# Mutations at the interface of a minibinder and a phage tail protein

The binder covers a stretch of β-strands and adjoining loops on a phage tail protein, where a small hydrophobic patch lies among threonines, serines and mostly acidic charged residues. All structures and binding effects described here are computed; none of these binders has been made or measured.

Target sequence: MAGKQILTNCKIVVDGVDFTNHASSVEITASKDEVDTTSFDGAGRERKAGLQDNSFTINFQQDFDANEVDATLFPLWNNATEFTVAVRPVDAAISATNPEYSGTCILLEYTPLAGSVGDLSETEVTFPVQRGTFTRATS

Starting binder, 83 residues: SKEEIRLLERMIREWRKALKFVKEGADAPEEQVVEFPNWSGEMITNKFKGAKIADIVMIVLKHKIRKGERVLKKLRKEYAENN

Co-folded model of the target and the binder:
Amino acid sequence: MAGKQILTNCKIVVDGVDFTNHASSVEITASKDEVDTTSFDGAGRERKAGLQDNSFTINFQQDFDANEVDATLFPLWNNATEFTVAVRPVDAAISATNPEYSGTCILLEYTPLAGSVGDLSETEVTFPVQRGTFTRATS
Amino acid sequence: SKEEIRLLERMIREWRKALKFVKEGADAPEEQVVEFPNWSGEMITNKFKGAKIADIVMIVLKHKIRKGERVLKKLRKEYAENN
């Protein structure tokens, strides 16, 4: 298993808006469903690759100022807009050691105010990725 | 707490039920309606038509189930340690 990476200044862009300074956590899920396919032939078997299940889960520090978290996320949710989410481990140029994971997403759930009484308001958002749009760039 | 554990167990059951429904309805020609709980346990309504949106709803549900099971394991351990 590759070495553990500590997320200290992860670059996060949602619909072209940079939220690097408004996120407390990021999780990228890249998994494949197992597809039960059977092929018969005289020489061997062929296996069909599973469909990808990808998502970005970001815990935002809520901010109701203009051009911040709520002003960006609410219209995306309310209008069911397709938009890009892009994440890099470090806020630096894309490289072989700082890849960018991105995909086209639709926001299905948005909780602008999450049960905070006297606490810092955060909102955890899962951005499901449209099949076929999840990419990893190294340059 | 014990109440949190029971609530989360119910939520996971509902998410699995919804996941099965969405898989079965992904090819339906008409708009489908599915209800499942949010993280507070409140039932929310989602609509989908066609495989593209059904796939997105399934991704969200799979995420909820995976995370819910991780949280449930932690809650059960904490409860056992305090009781």

The binder's second helix lays Ile56, Val57, Ile59 and Val60 over target Leu108 and Pro128, with salt bridges on either side. Each step mutates the running best, initially this design.

## Asp55→Glu, Lys64→Arg and Arg66→Glu

The bottom line on these mutations is much poorer predicted binding. In the starting helix, Asp55 pairs with target Arg131 and Lys64 with target Glu109, while Arg66 grazes target Thr29 and Ser31. The variant cannot be placed reliably. Charge reversal at position 66, near an acidic surface, is a plausible but unisolated cause.

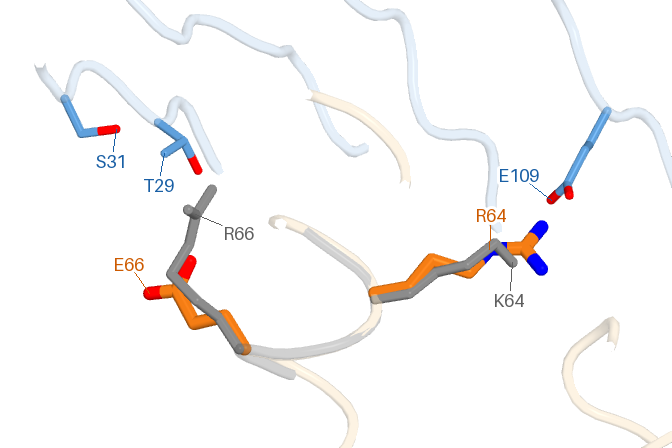
Lys64→Arg and Arg66→Glu overlaid on the earlier pose, with old side chains gray, new ones orange and target Thr29, Ser31 and Glu109 blue. The close-ups each come from a single predicted structure, whose polar contacts are dashed; the text follows the consensus of the predictions, so the two can differ.

## Val57→Ile, Lys64→Ile and Lys67→His

This variant's predicted grip loosens sharply. Binder Val57 originally rests on target Leu108, and the lysines pair with target Glu109 and Glu124. No dependable pose emerges, but removing two positive charges probably forfeits both salt bridges.

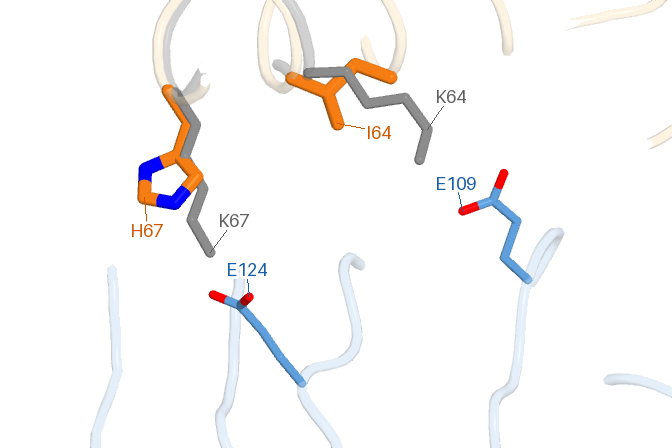
Lys67→His and Lys64→Ile overlaid on the earlier pose, beside target Glu109 and Glu124.

## Ser40→Gln and Asn46→Ile

Modelling this pair suggests better binding, and both mutations are carried forward. On the binder's second strand, Ile46 packs against target Leu108, which asparagine only brushed. In the binder's loop, Gln40 lightly reaches target Thr111 and Ala114, where serine had no lasting contact. Added nonpolar packing may explain the gain, though either mutation could contribute.

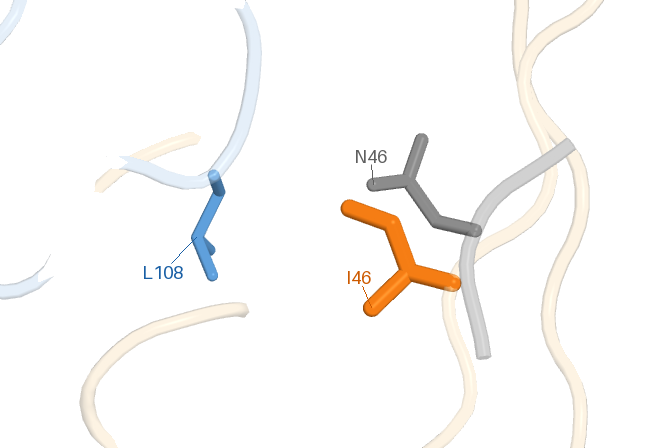
Asn46→Ile beside target Leu108.

## Lys52→Gln and Val60→Asn

Here the mutations keep predicted binding about steady, and neither is retained. Binder Gln52 gives up lysine's salt bridge to target Glu82 and most of its contact with Gln130. Binder Asn60 stays against target Leu108, leaves Pro128 and hydrogen-bonds to Glu109, perhaps offsetting the losses.

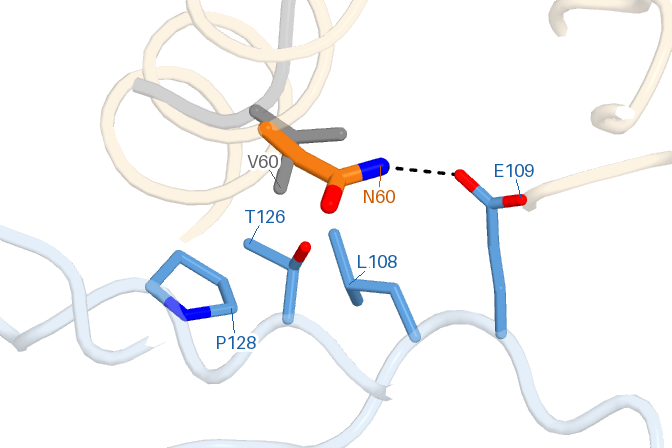
Val60→Asn among target Leu108, Glu109, Thr126 and Pro128.

## Ile56→Leu, Lys67→Arg and Arg70→Lys

The resulting complex is likely tighter than with the running best, and all three helix mutations are kept. Leu56 trades target Leu108 for Ile106 and Val129 while retaining Pro128 and Gln130. Binder Arg67 preserves the bridge to target Glu124, whereas Lys70 loses the one to target Glu27. Leucine may fit the patch better, although its effect is not isolated.

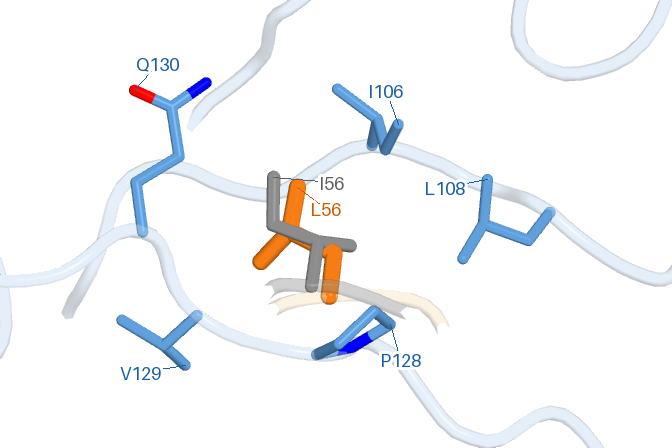
Ile56→Leu among target Ile106, Leu108, Pro128, Val129 and Gln130.

## Phe36→Gln

With Phe36→Gln, the binder is expected to bind more avidly, and the mutation stays. On the first strand, phenylalanine made no lasting contact; glutamine hydrogen-bonds to target Glu109, its amide offering a donor that the ring lacks. Binder Arg66 also gains a salt bridge to target Asp53.

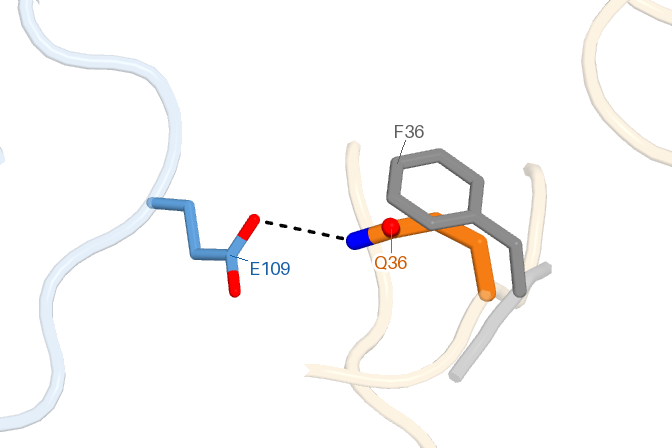
Phe36→Gln beside target Glu109.

## Leu56→Asp

The verdict on Leu56→Asp is poorer predicted binding. Aspartate still meets target Ile106 and Pro128 but loses Val129 and Gln130, and the salt bridges from binder Asp55 to target Arg131 and binder Arg66 to target Asp53 disappear. Pressing a carboxylate against a nonpolar patch is probably costly.

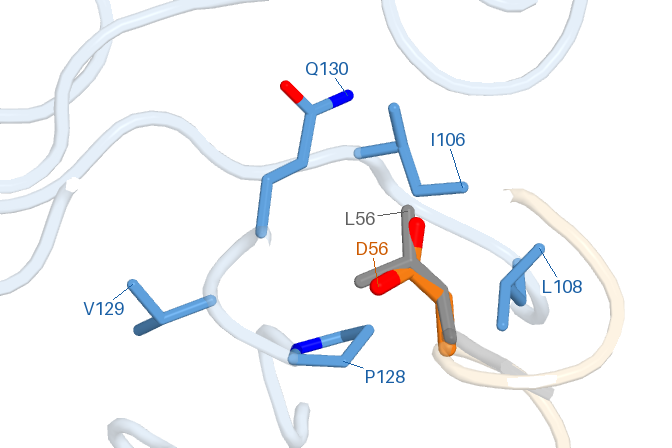
Leu56→Asp among target Ile106, Leu108, Pro128, Val129 and Gln130.

## Gln40→Lys, Ala51→Lys and Arg66→Glu

The modelled grip on the target loosens greatly. Binder position 40 shifts its faint contact to target Gly115, and position 51 remains uninvolved. Binder Glu66 loses arginine's salt bridges to target Asp33 and Asp53, which would tend to repel it. Both steps containing this reversal fare badly, implicating it without isolating it.

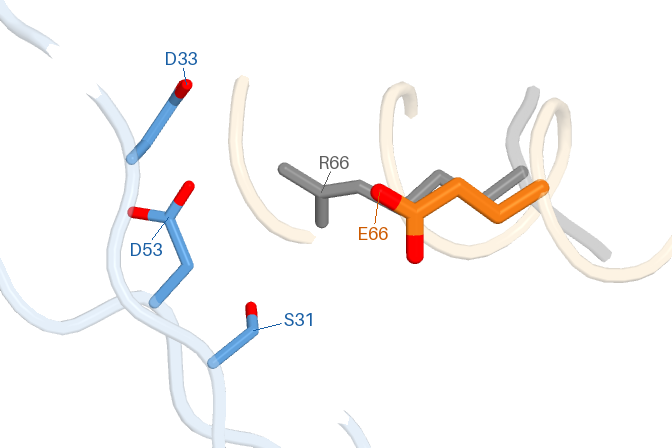
Arg66→Glu near target Ser31, Asp33 and Asp53.

## Gln40→Tyr and Arg67→Leu

Calculation suggests better binding for this pair, which becomes the running best. Tyr40 lies against target Thr111 and Ala114, which glutamine merely skimmed, and hydrogen-bonds to the Glu124 backbone. Nearby, binder Asn38 bonds to target Thr111, while binder Trp39 engages target Glu124 and Thr126. Binder Leu67 exchanges the Glu124 salt bridge for packing against target Ala2 and Gly3. The ring may seat the whole loop, but the credit belongs to the pair.

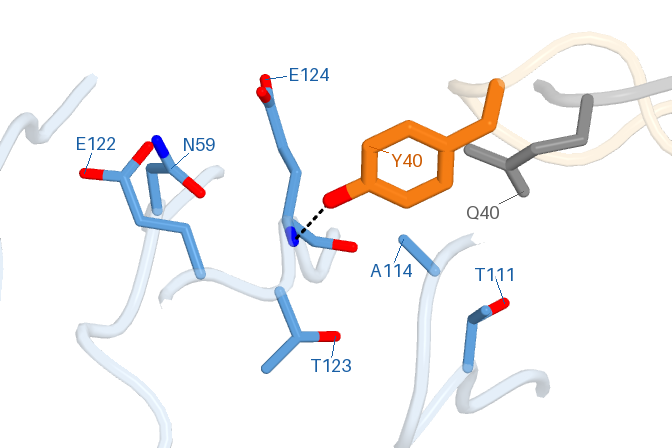
Gln40→Tyr with nearby target residues, including Thr111, Ala114 and Glu124.

## His63→Asp

Here His63→Asp lowers predicted binding. This helix position stays against target Thr29 but switches its hydrogen bond from target Thr57 to Ser55. Binder Arg66 gains links to target Glu27 and Thr29, while binder Leu67 loses target Ala2 and Gly3. That lost packing and an extra negative charge on an acidic face may outweigh the gains.

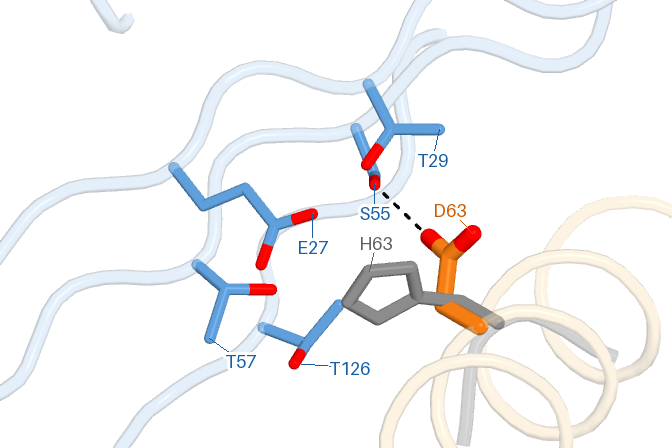
His63→Asp among target Glu27, Thr29, Ser55, Thr57 and Thr126.

## Gln36→Trp, Asn38→Asp and Tyr40→Asn

This complex is predicted to be far looser than with the running best. All three positions lose their hydrogen bonds: Trp36 and Asp38 only graze target Glu109, and Asn40 holds no stable contact. Binder Trp39 also releases target Glu124 and Thr126, suggesting that the contacts of this strand and loop depend on one another.

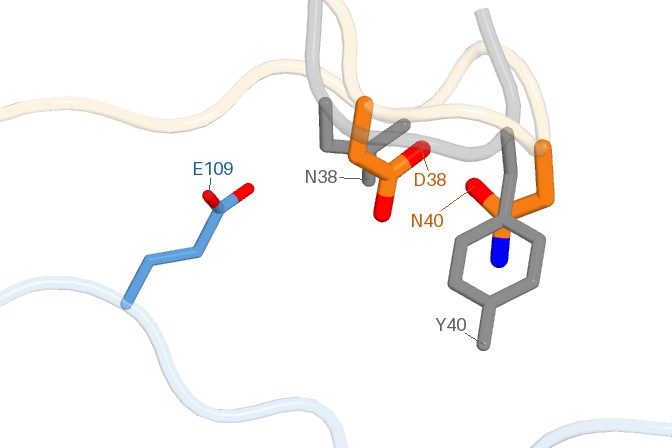
Tyr40→Asn and Asn38→Asp with target Glu109, the old binder overlaid on the new pose.

## Asp55→Gln and Leu56→Tyr

With these mutations, the binder is expected to bind less avidly. Neutral Gln55 cannot keep the salt bridge to target Arg131. Binder Tyr56 adds packing against target Cys105 and Val129 and a hydrogen bond to Glu82, yet binder Ile46, Lys52 and Leu67 all lose some packing. The larger ring may unsettle the wider interface.

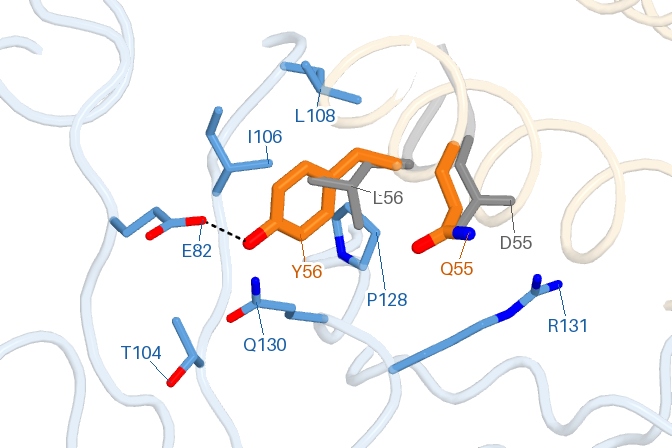
Leu56→Tyr and Asp55→Gln with target residues including Glu82, Ile106, Pro128 and Arg131.

## Asn38→Met and Lys52→Gln

The net prediction for this pair is much poorer binding, with no trustworthy pose. In the running best, Asn38 hydrogen-bonds to target Thr111 and Lys52 pairs with target Glu82. Lys52→Gln was tolerated earlier, albeit in different company, so suspicion leans toward the loss of the amide at position 38.

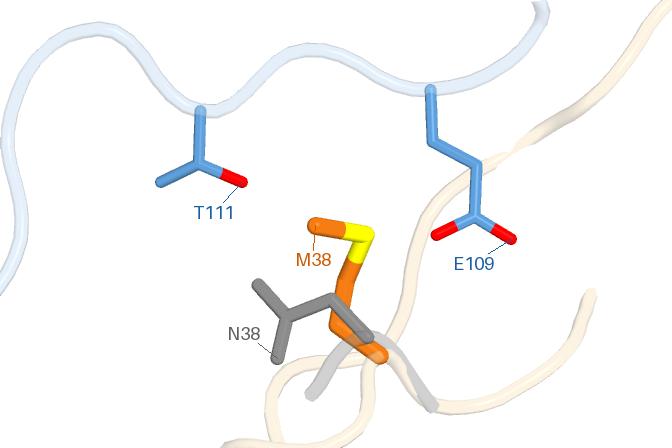
Asn38→Met near target Glu109 and Thr111.

## Tyr40→Pro and Asp55→Phe

The computed grip of this variant loosens markedly. Pro40 loses all of tyrosine's contacts, and binder Trp39 again leaves target Glu124 and Thr126. Binder Phe55 rests against target Arg131 but offers no countercharge. Proline's constrained backbone may also reshape the loop.

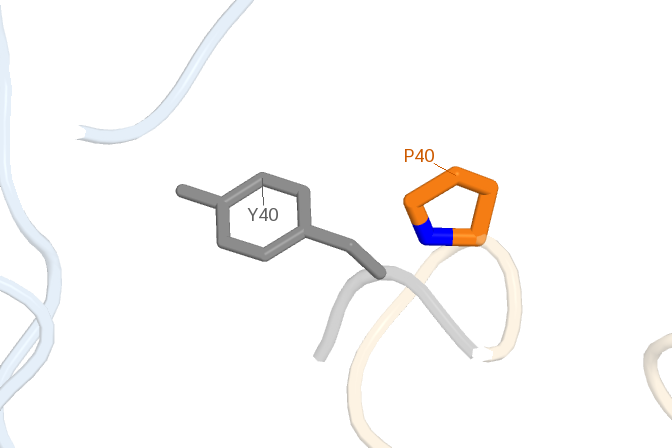
Tyr40→Pro, with the old binder overlaid on the new pose and no target residue close enough to draw.

## Ile46→Val and Leu56→Gln

Modelling these mutations suggests poorer binding. Binder Ile46, by now packed against target Glu109, gives way to a shorter valine that only brushes target Leu108. Binder Gln56 keeps target Ile106 and Pro128 but loses Gln130, and binder Gln36 and Leu67 also shed contacts. Reduced hydrophobic bulk at both mutated sites is a plausible cause.

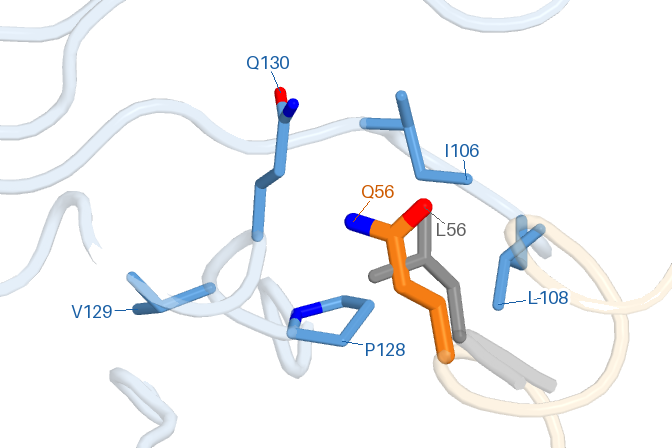
Leu56→Gln among target Ile106, Leu108, Pro128, Val129 and Gln130.

## Gln36→Lys and Asp55→Trp

The modelled complex is likely much looser than with the running best, and its geometry is uncertain. The mutations replace a hydrogen-bond partner of target Glu109 and the salt-bridge partner of target Arg131. Lysine could in principle pair with glutamate, making the bulky, uncharged tryptophan the likelier liability.

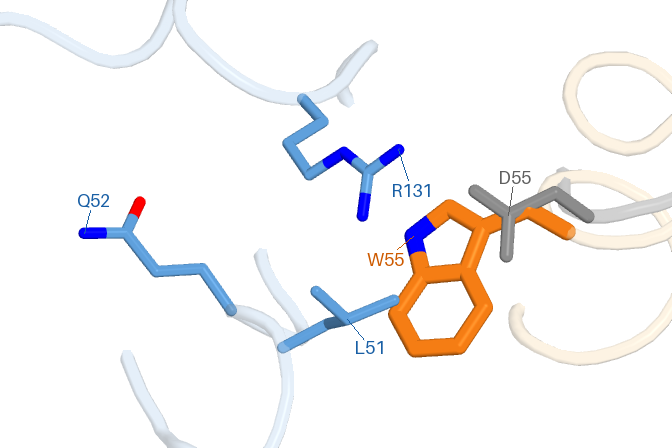
Asp55→Trp near target Leu51, Gln52 and Arg131.

## Ile59→Trp

With Ile59→Trp, the binder is predicted to bind far less avidly. Isoleucine sits on the second helix against target Asp53 and Pro128. The variant finds no reliable placement, so contacts cannot explain the result, but an indole is probably too large for this site.

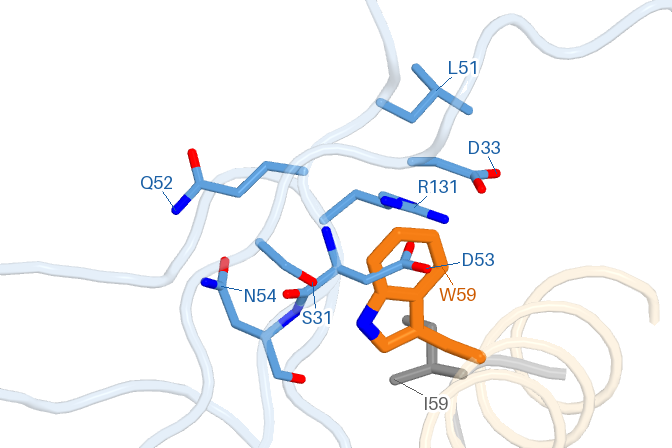
Ile59→Trp overlaid on the earlier pose, near target residues including Asp33, Asp53 and Arg131.

## The combined mutations

The overall best design carries Phe36→Gln, Ser40→Tyr (by way of glutamine), Asn46→Ile, Ile56→Leu, Lys67→Leu (by way of arginine) and Arg70→Lys. Its predicted binding is far better than the starting design's, and its interface is modelled with confidence.

Final sequence: SKEEIRLLERMIREWRKALKFVKEGADAPEEQVVEQPNWYGEMITIKFKGAKIADLVMIVLKHKIRLGEKVLKKLRKEYAENN

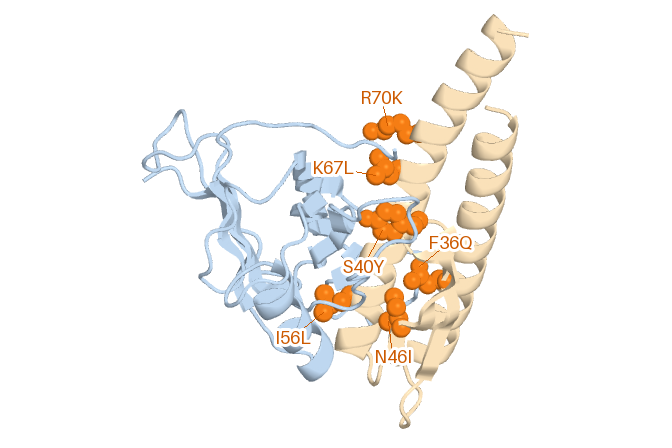
The final complex, with the target pale blue, the binder pale orange and side chains that differ from the start as orange spheres.

The predictions favor a binder helix with moderately sized aliphatic side chains, especially Leu56 and Ile59, over the target patch of Ile106, Leu108 and Pro128. Around them, binder Lys62, Lys64 and Arg66 meet target carboxylates, Asp55 pairs with target Arg131, and His63 bonds to target Thr57. Not every salt bridge is needed, since those at binder positions 67 and 70 disappear in improving steps.

The predictions also favor a second contact region, with binder amides at 36 and 38 bonding to target Glu109 and Thr111, aromatic rings at 39 and 40, and isoleucine at 46. Single mutations argue against aspartate at binder position 56 or 63 and tryptophan at 59. Combined mutations warn, less directly, against glutamate at 66, tyrosine or glutamine at 56, and giving up Asn38, Tyr40 or Asp55.